The target is the CENP-V/GFA domain-containing protein of Phellinidium pouzarii.

Target sequence: MIDFAKSVMLGTAYTNMSVHEVSVSPESLPSFMTWPEGAEIKTFTGGCHCRKFAYELEHPVLEARPPISCNCSACTQMGEIFVYAREARFRFTTGSLDETSVYEWNKKMIKRRFCPVCSSNILFTGFGLVGVNVHTFDGIDVNSLELEFIDRKNI

Starting minibinder sequence: GVRMILLKLRERFLELLAQFKAAKTGLEKMRVAKKVAKVLDKLQDLKDEHPDMSDANRAIIKAVFARIEANEVMREVLAEYYVHFKSPDDDDDN

Predicted complex (target, then binder):
Amino acid sequence: MIDFAKSVMLGTAYTNMSVHEVSVSPESLPSFMTWPEGAEIKTFTGGCHCRKFAYELEHPVLEARPPISCNCSACTQMGEIFVYAREARFRFTTGSLDETSVYEWNKKMIKRRFCPVCSSNILFTGFGLVGVNVHTFDGIDVNSLELEFIDRKNI
Amino acid sequence: GVRMILLKLRERFLELLAQFKAAKTGLEKMRVAKKVAKVLDKLQDLKDEHPDMSDANRAIIKAVFARIEANEVMREVLAEYYVHFKSPDDDDDN
């Protein structure tokens, strides 16, 4: 049995575990990326499985700004659950951005970046933002996280 | 020429930016963002098709992206769109 963190999706069939339904409200899309005022900011560390890459990310504690999970095929097939930040909040402590392998299927607006050695999907970059895959956080137990879900069918 | 196409795309972008700012809901903002994305895709196509593009024409493209990055909500909605809602099959659909 796959214990997927509680998902809130209208009409979803992606898990047999308990589902926390969150309707996509008129204000929710911008608020998924907006950090709560006054939230405690933490420095998260992480990296790929082989440690060719390691990083630091400044981001609110995950209780205050839960990671974002999406039912789109890219996030599902790549196993990505993101937290978002401005690019200035992220830095590699081992390796560098230009050493990552890049997947892009569009007009190069978003670059999904992964480790060429161990295939870990680390982050995306674009529009002055990063999205960091929380599966690559040090010490993370994704099954225990509360997540906020994007339902792509409402677009 | 290329400059005329760029100027028309910039004009379209400015119309869409106004619609984005006026949109009251996140869904309406995402719908406008999809239209902005089509403009950005065309700007990128022109950039790729004309690597010898003049500095003045490159500045038109850079100004559009700078306007997007200066708009906190738009940059985040566009990033969310390209990451989560745009698929390989959608590139060729209207």
């Amino acid at each position: 049995m796959i214990d997927f963190a509680k998902s809130v999706m209208l009409g979803t069939a992606y898990t047999n575990m308990s589902v926390h339904e969150v309707s996509v409200s008129p204000e929710s899309l911008p608020s998924f990326m907006t950090w709560p005022e006054g939230a405690e900011i933490k420095t998260f560390t992480g990296g790929c499985h082989c440690r060719k890459f390691a990083y630091e990310l400044e981001h609110p504690v995950l209780e205050a700004r839960p990671p974002i999970s999406c039912n789109c095929s890219a996030c599902t097939q790549m196993g990505e659950i993101f937290v978002y930040a401005r690019e200035a909040r992220f830095r590699f402590t081992t390796g560098s951005l230009d050493e990552t392998s890049v997947y892009e299927w569009n007009k190069k607006m978003i670059k999904r970046r992964f480790c060429p050695v161990c295939s870990s999907n680390i982050l995306f970059t674009g529009f002055g933002l990063v999205g960091v895959n929380v599966h690559t956080f040090d010490g993370i137990d994704v099954n225990s996280l509360e997540l906020e879900f994007i339902d792509r069918k409402n677009i | 020429g290329v400059r005329m196409i760029l100027l028309k795309l910039r004009e379209r972008f400015l119309e869409l930016l106004a619609q984005f700012k006026a949109a009251k809901t996140g869904l309406e903002k995402m719908r406008v963002a999809k239209k902005v994305a089509k403009v950005l895709d065309k700007l990128q196509d022109l950039k790729d098709e004309h690597p010898d593009m003049s500095d003045a024409n490159r500045a038109i493209i850079k100004a559009v992206f700078a306007r997007i990055e200066a708009n906190e909500v738009m940059r985040e909605v566009l990033a969310e769109y390209y990451v989560h809602f745009k698929s390989p099959d959608d590139d060729d659909d209207n």

All structures here are computed models, and every effect on binding is predicted from them rather than measured.

## Step 1: Position 79

The first edit puts methionine in place of Ala79, a residue of the binder's fourth helix that touches only target Phe127. Predicted binding is stronger, and this design becomes the baseline. The methionine keeps that contact and also reaches target Tyr84, Ile110, Phe124, Gly126 and Leu129. Its long, flexible side chain probably fills a hydrophobic pocket that alanine leaves mostly empty.

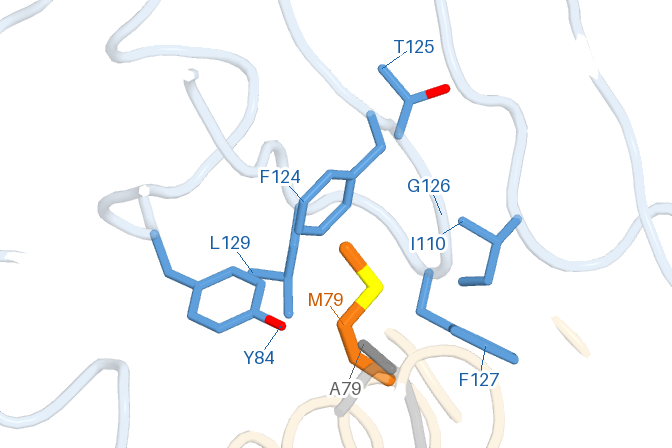
Methionine (orange) in place of Ala79 (gray), with target residues in blue, including Tyr84, Ile110, Phe124 and Phe127. Here and below, any dashes link polar atoms that lie close in one sampled model; only those that persist from model to model count as bonds in the text.

## Step 2: Position 85

Binder Phe85, which rests against target Arg152 and Ile155 at the end of the fourth helix, gives way to tyrosine. Predicted binding is unchanged, and the baseline stays. Tyrosine touches the same residues, so its hydroxyl appears to add little.

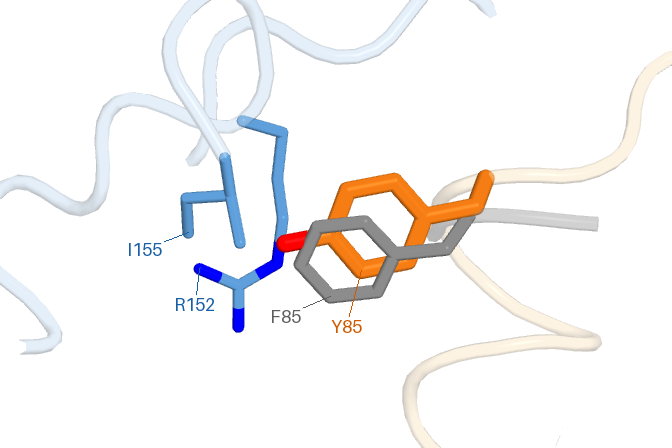
Tyrosine in place of Phe85, beside target Arg152 and Ile155.

## Step 3: Position 76

Methionine goes in place of Glu76, a fourth-helix residue that lies against target Met33 and hydrogen-bonds to its backbone and to target Ser31. The edit is predicted to be harmless but is not kept. The binder shifts, and the methionine meets target Phe32 and Met33. Nonpolar contact may roughly repay the lost hydrogen bonds.

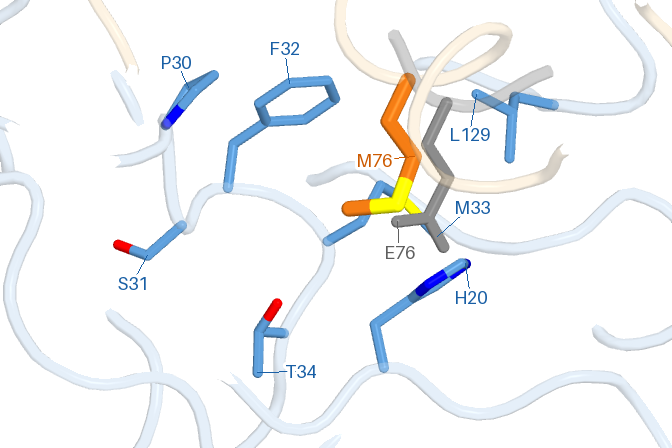
Methionine in place of Glu76, near target Ser31, Phe32 and Met33.

## Step 4: Positions 76, 79 and 86

Three edits come together: methionine in place of Glu76, and phenylalanine in place of both Met79 and Lys86. In the baseline, Glu76 contacts target Ser31 and Met33, Met79 fills the pocket, and Lys86, in the binder's tail, hydrogen-bonds to target Asn106.

The combination is predicted to destabilize the complex and is dropped. Met76 touches target Leu29, Met33 and Leu129, Phe79 occupies the pocket, and Phe86 lies against target Trp105 and Asn106. Lost hydrogen bonds may contribute, but this step cannot assign the cost to any one edit.

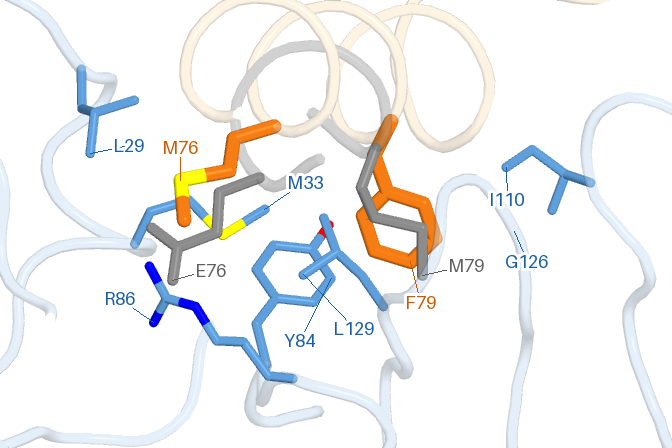
Phenylalanine in place of Met79 and methionine in place of Glu76, among target Leu29, Met33, Tyr84, Ile110 and Leu129.

## Step 5: Position 75

Leucine is tried in place of Arg75, a fourth-helix residue that touches target Leu129 and, despite their shared positive charge, target Arg86. Predicted binding is weaker, so arginine stays. Leucine contacts target Phe127 and Leu129 but not Arg86, which also loses its salt bridge to binder Glu72. Removing the repulsion is apparently insufficient when nothing replaces the contacts with that target arginine.

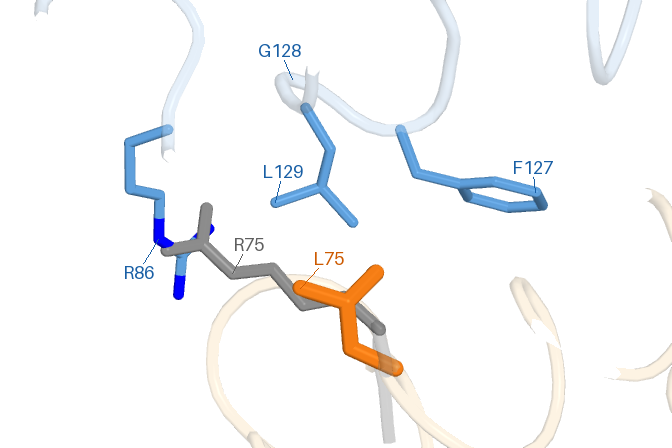
Leucine in place of Arg75, with target Arg86, Phe127 and Leu129.

## Step 6: Position 68

The binder's third helix receives valine in place of Ile68, which touches target Phe127. Predicted binding holds steady, and the baseline is retained. Valine still reaches the ring, suggesting that isoleucine's extra carbon is dispensable.

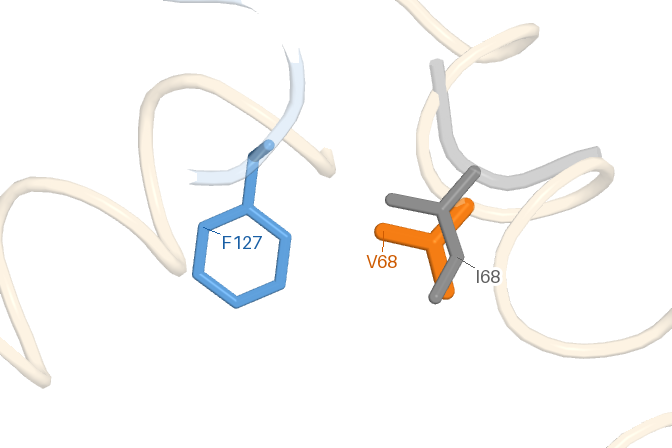
Valine in place of Ile68, next to target Phe127.

## Step 7: Position 75

This edit puts phenylalanine in place of Arg75, the neighbor of target Arg86 and Leu129. Predicted binding is greatly reduced, and the edit is discarded. The binder moves, with the new ring against target Pro30 and Phe127, while binder Ile68 and Glu69 lose touch with Phe127. A bulky, nonpolar ring probably cannot settle beside the charged target Arg86.

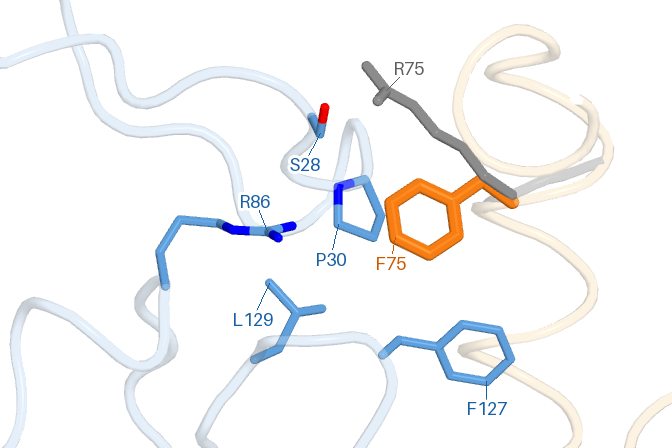
Phenylalanine in place of Arg75, with the old binder overlaid on the new pose, near target Pro30, Arg86 and Phe127.

## Step 8: Position 79

Phenylalanine in place of Met79 is now tested alone, in the pocket lined by target Tyr84, Ile110, Phe124 and their neighbors. The change is predicted to be harmless, and methionine remains in the baseline. The ring keeps methionine's contacts and adds target Thr125 and Val130. Either large hydrophobic residue seems to fill the pocket adequately, so this edit alone does not explain step 4.

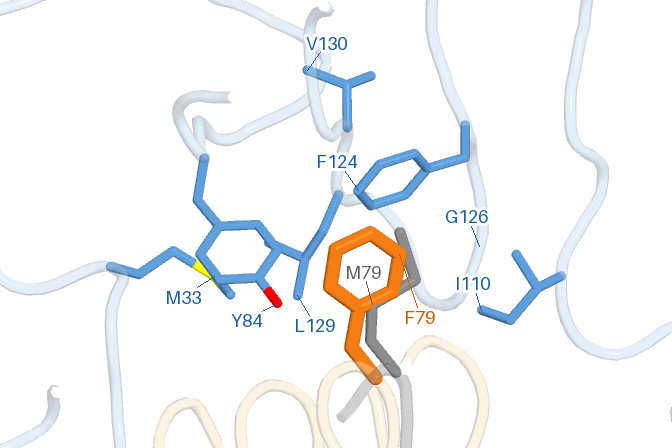
Phenylalanine in place of Met79, among target Tyr84, Ile110, Phe124, Leu129 and Val130.

## Step 9: Position 82

The fourth helix takes tryptophan in place of Tyr82, which nestles against target Met109, Ile110 and Phe127. The edit is predicted to be very harmful and is not carried forward. The binder can no longer be placed reliably on the target, so no new contacts can be described. The larger double ring may not fit the space that tyrosine occupies.

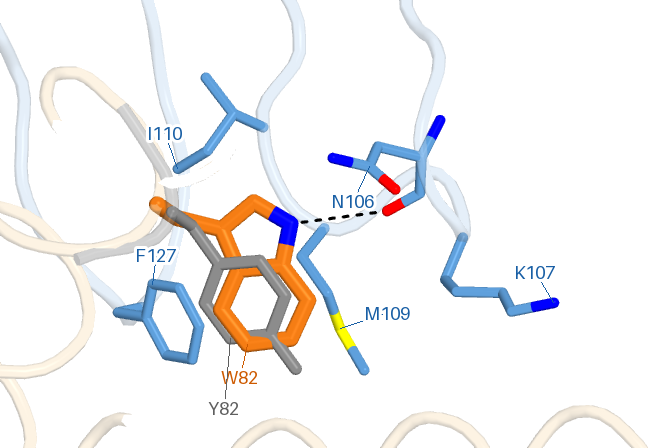
Tryptophan in place of Tyr82, with target Met109, Ile110 and Phe127.

## Step 10: Position 75

Histidine goes in place of Arg75, alongside target Arg86 and Leu129. Predicted binding is reduced, and the baseline stands. Histidine touches target Phe127 and Leu129 and hydrogen-bonds to the Phe127 backbone. As with leucine, however, target Arg86 loses both its contact at this position and its salt bridge to binder Glu72, and the new bond apparently does not compensate.

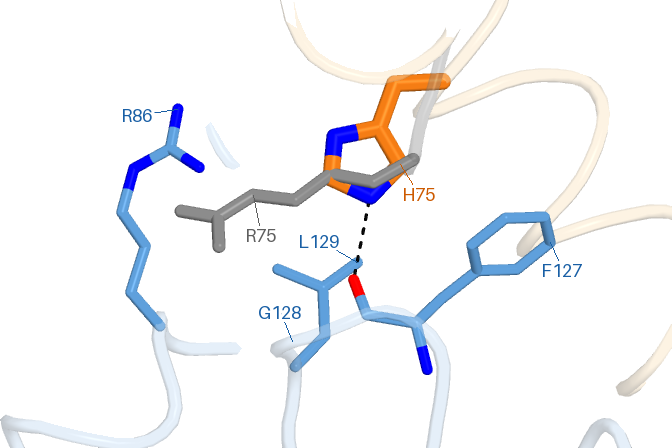
Histidine in place of Arg75, near target Arg86, Phe127 and Leu129.

## Step 11: Position 82

Here glutamate stands in place of Tyr82, whose ring meets target Met109, Ile110 and Phe127. Predicted binding is much weaker, so tyrosine is retained. Glutamate has the same target neighbors, but the binder shifts. Putting a charge against this nonpolar patch is probably costly, and together with step 9 the result suggests that both size and chemistry matter here.

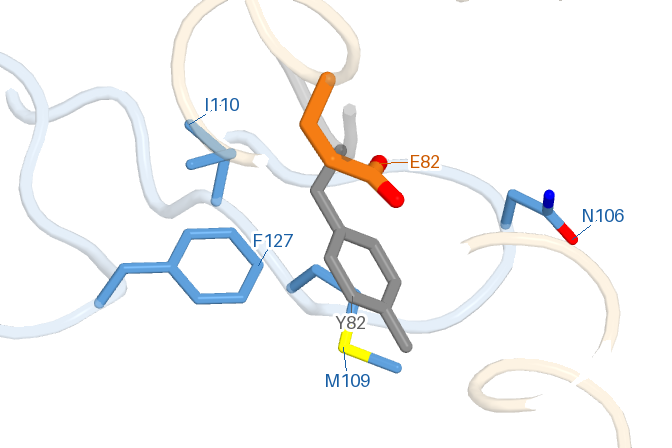
Glutamate in place of Tyr82, beside target Met109, Ile110 and Phe127.

## Step 12: Position 40

On the binder's second helix, phenylalanine goes in place of Leu40, which touches target Met109 and Phe127. This is predicted to destabilize the complex severely and is set aside. The ring keeps only the Met109 contact. Binder Gln44, Asp48 and Phe65 also lose their respective interactions with target Lys107, Lys108 and Met109, so the added bulk may disturb the fit along that loop.

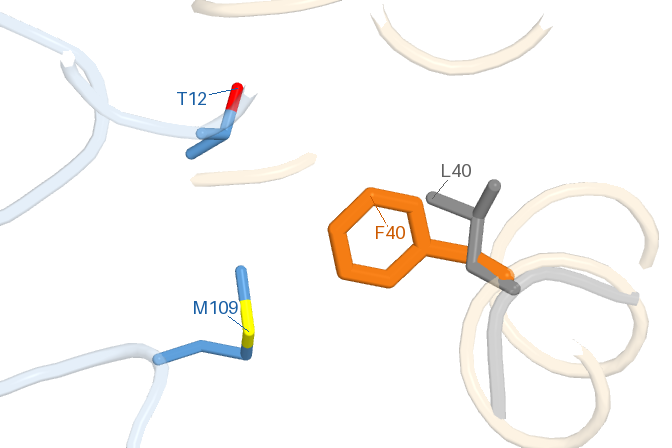
Phenylalanine in place of Leu40, with the old binder overlaid on the new pose, near target Thr12 and Met109.

## Step 13: Position 75

Glutamine is tried in place of Arg75, which still sits against target Arg86 and Leu129. The edit is predicted to be helpful and joins Met79 in the baseline.

Glutamine hydrogen-bonds to both target Arg86 and the backbone of target Phe127. Binder Glu72 again loses its salt bridge, but now lies against Arg86 and forms a backbone hydrogen bond with it. The likely advantage is that a neutral amide removes the charge repulsion while still engaging the target arginine, which leucine, phenylalanine and histidine do not.

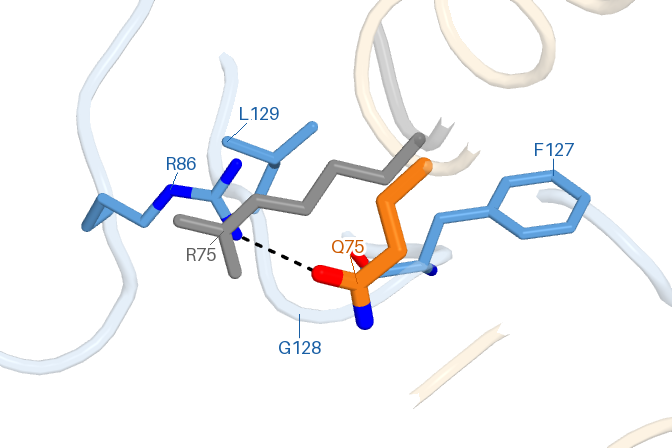
Glutamine in place of Arg75, with target Arg86, Phe127 and Leu129.

## Step 14: Position 76

Methionine in place of Glu76 returns on the new baseline, where the glutamate touches target Met33 and forms a salt bridge with target Arg86. Predicted binding is again unchanged, and glutamate stays. The binder repositions, with the methionine against target Met33 and Thr34. New contacts here and on the binder's second and third helices may offset the lost salt bridge.

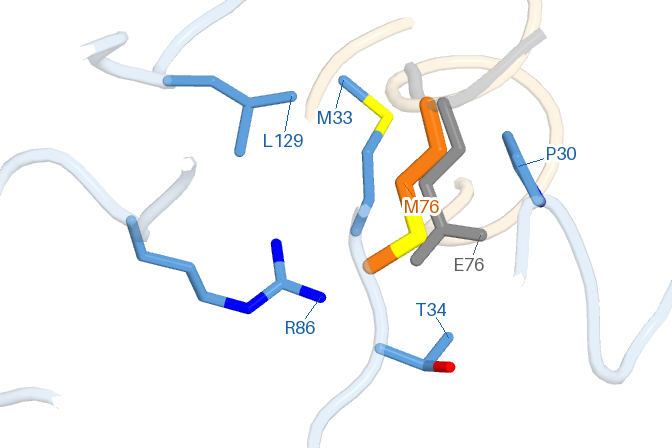
Methionine in place of Glu76, with the old binder overlaid on the new pose, near target Met33, Thr34 and Arg86.

## Step 15: Position 63

The third helix receives glutamate in place of Ala63, which has no lasting contact with the target. The edit is predicted to be harmless and is not adopted. Glutamate finds no steady partner either, which probably explains the lack of effect.

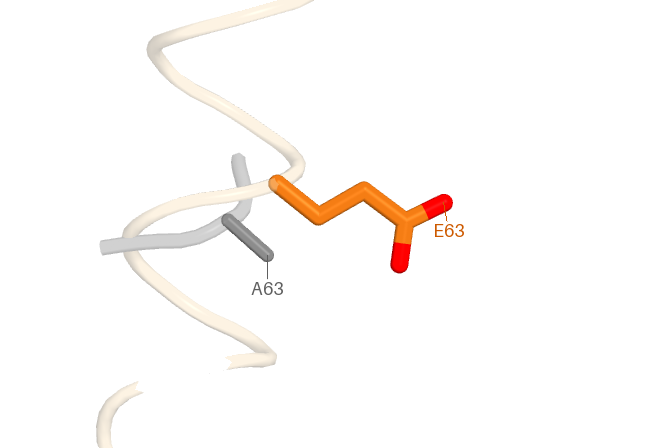
Glutamate in place of Ala63, with no target residue near enough to show.

## Step 16: Position 79

Serine goes in place of Met79, which in this baseline contacts target Met33, Tyr84, Leu129 and the stretch from Phe124 to Phe127. Predicted binding is weaker, and methionine is kept. Like the original alanine, serine reaches only target Phe127, supporting the inference that the pocket needs a large nonpolar side chain.

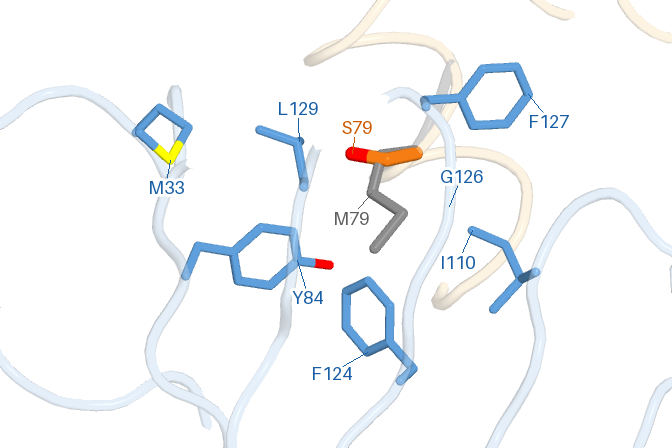
Serine in place of Met79, among target Met33, Tyr84, Phe124, Phe127 and Leu129.

## Step 17: Positions 65, 80 and 85

This step combines tryptophan in place of Phe65, alanine in place of Glu80 and tyrosine in place of Phe85. On the third helix, Phe65 touches target Met109. On the fourth, Glu80 touches target Phe32, while Phe85 meets target Ile150, Arg152 and Ile155.

Predicted binding is improved, and all three edits enter the baseline. Trp65 spans target Met109 and Phe127, and Ala80 keeps the Phe32 contact. Tyr85 exchanges target Ile150 for Leu29 and preserves a backbone hydrogen bond to Arg152. Broader aromatic contact and removal of a charge beside a nonpolar ring may both help, but no single edit can be credited. Tyr85 alone makes no predicted difference on the earlier baseline of step 2.

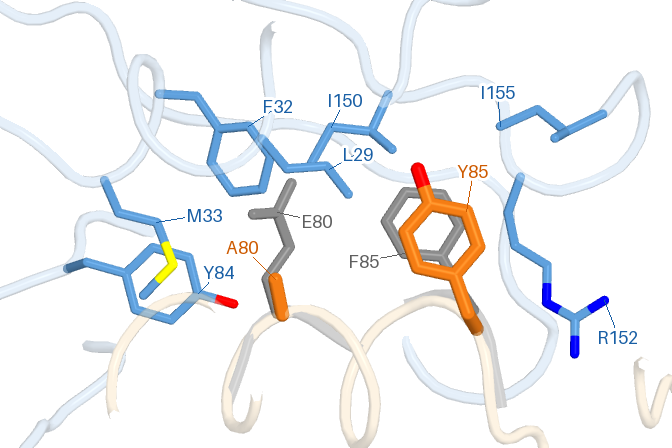
Tyrosine in place of Phe85 and alanine in place of Glu80, with target Leu29, Phe32, Ile150, Arg152 and Ile155.

## Step 18: Position 27

Glutamine goes in place of Leu27, which touches target Pro26 and Glu27 from the start of the binder's second helix. Predicted binding is unchanged, so leucine remains. Glutamine keeps only the contact with target Glu27, suggesting that the one with the proline contributes little.

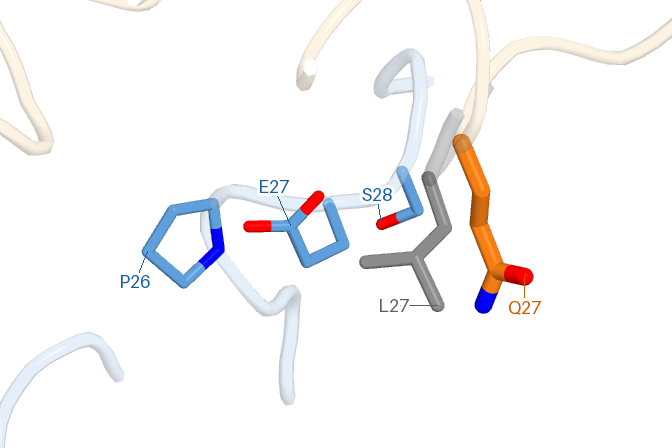
Glutamine in place of Leu27, near target Pro26, Glu27 and Ser28.

## The resulting design

The best design is the baseline from step 17, which differs from the start by Trp65, Gln75, Met79, Ala80 and Tyr85. Its predicted binding is much stronger than that of the starting design, and its interface is modelled with confidence.

Final minibinder sequence: GVRMILLKLRERFLELLAQFKAAKTGLEKMRVAKKVAKVLDKLQDLKDEHPDMSDANRAIIKAVWARIEANEVMQEVLMAYYVHYKSPDDDDDN

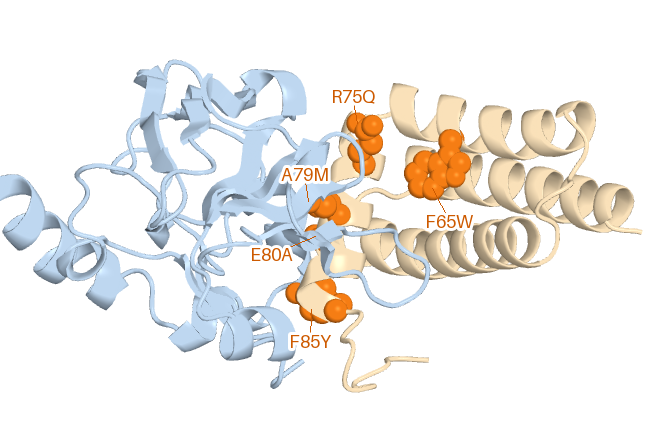
The whole final complex, with the target pale blue, the binder pale orange and side chains that differ from the start as orange spheres.

## What this target wants from a binder

The predictions favor an interface carried by the binder's fourth helix, laid across the hydrophobic surface around target Phe127. Binder position 79 calls for a large nonpolar side chain, with methionine and phenylalanine doing about equally well. Position 75 does best with glutamine, which is neutral and can hydrogen-bond to both target Arg86 and the Phe127 backbone. Tyrosine is preferred at 82 and leucine at 40, both near target Met109 and Phe127. Binder Trp65, Ala80 and Tyr85 are favored as a set.

The predictions argue against small residues at 79, against arginine, leucine, histidine and especially phenylalanine at 75, and strongly against tryptophan or glutamate at 82 and phenylalanine at 40. Binder positions 27, 63, 68 and 76 tolerate the single edits tried, without predicted gain. Added bulk appears useful where there is room to fill, and costly where the existing side chain already fits closely.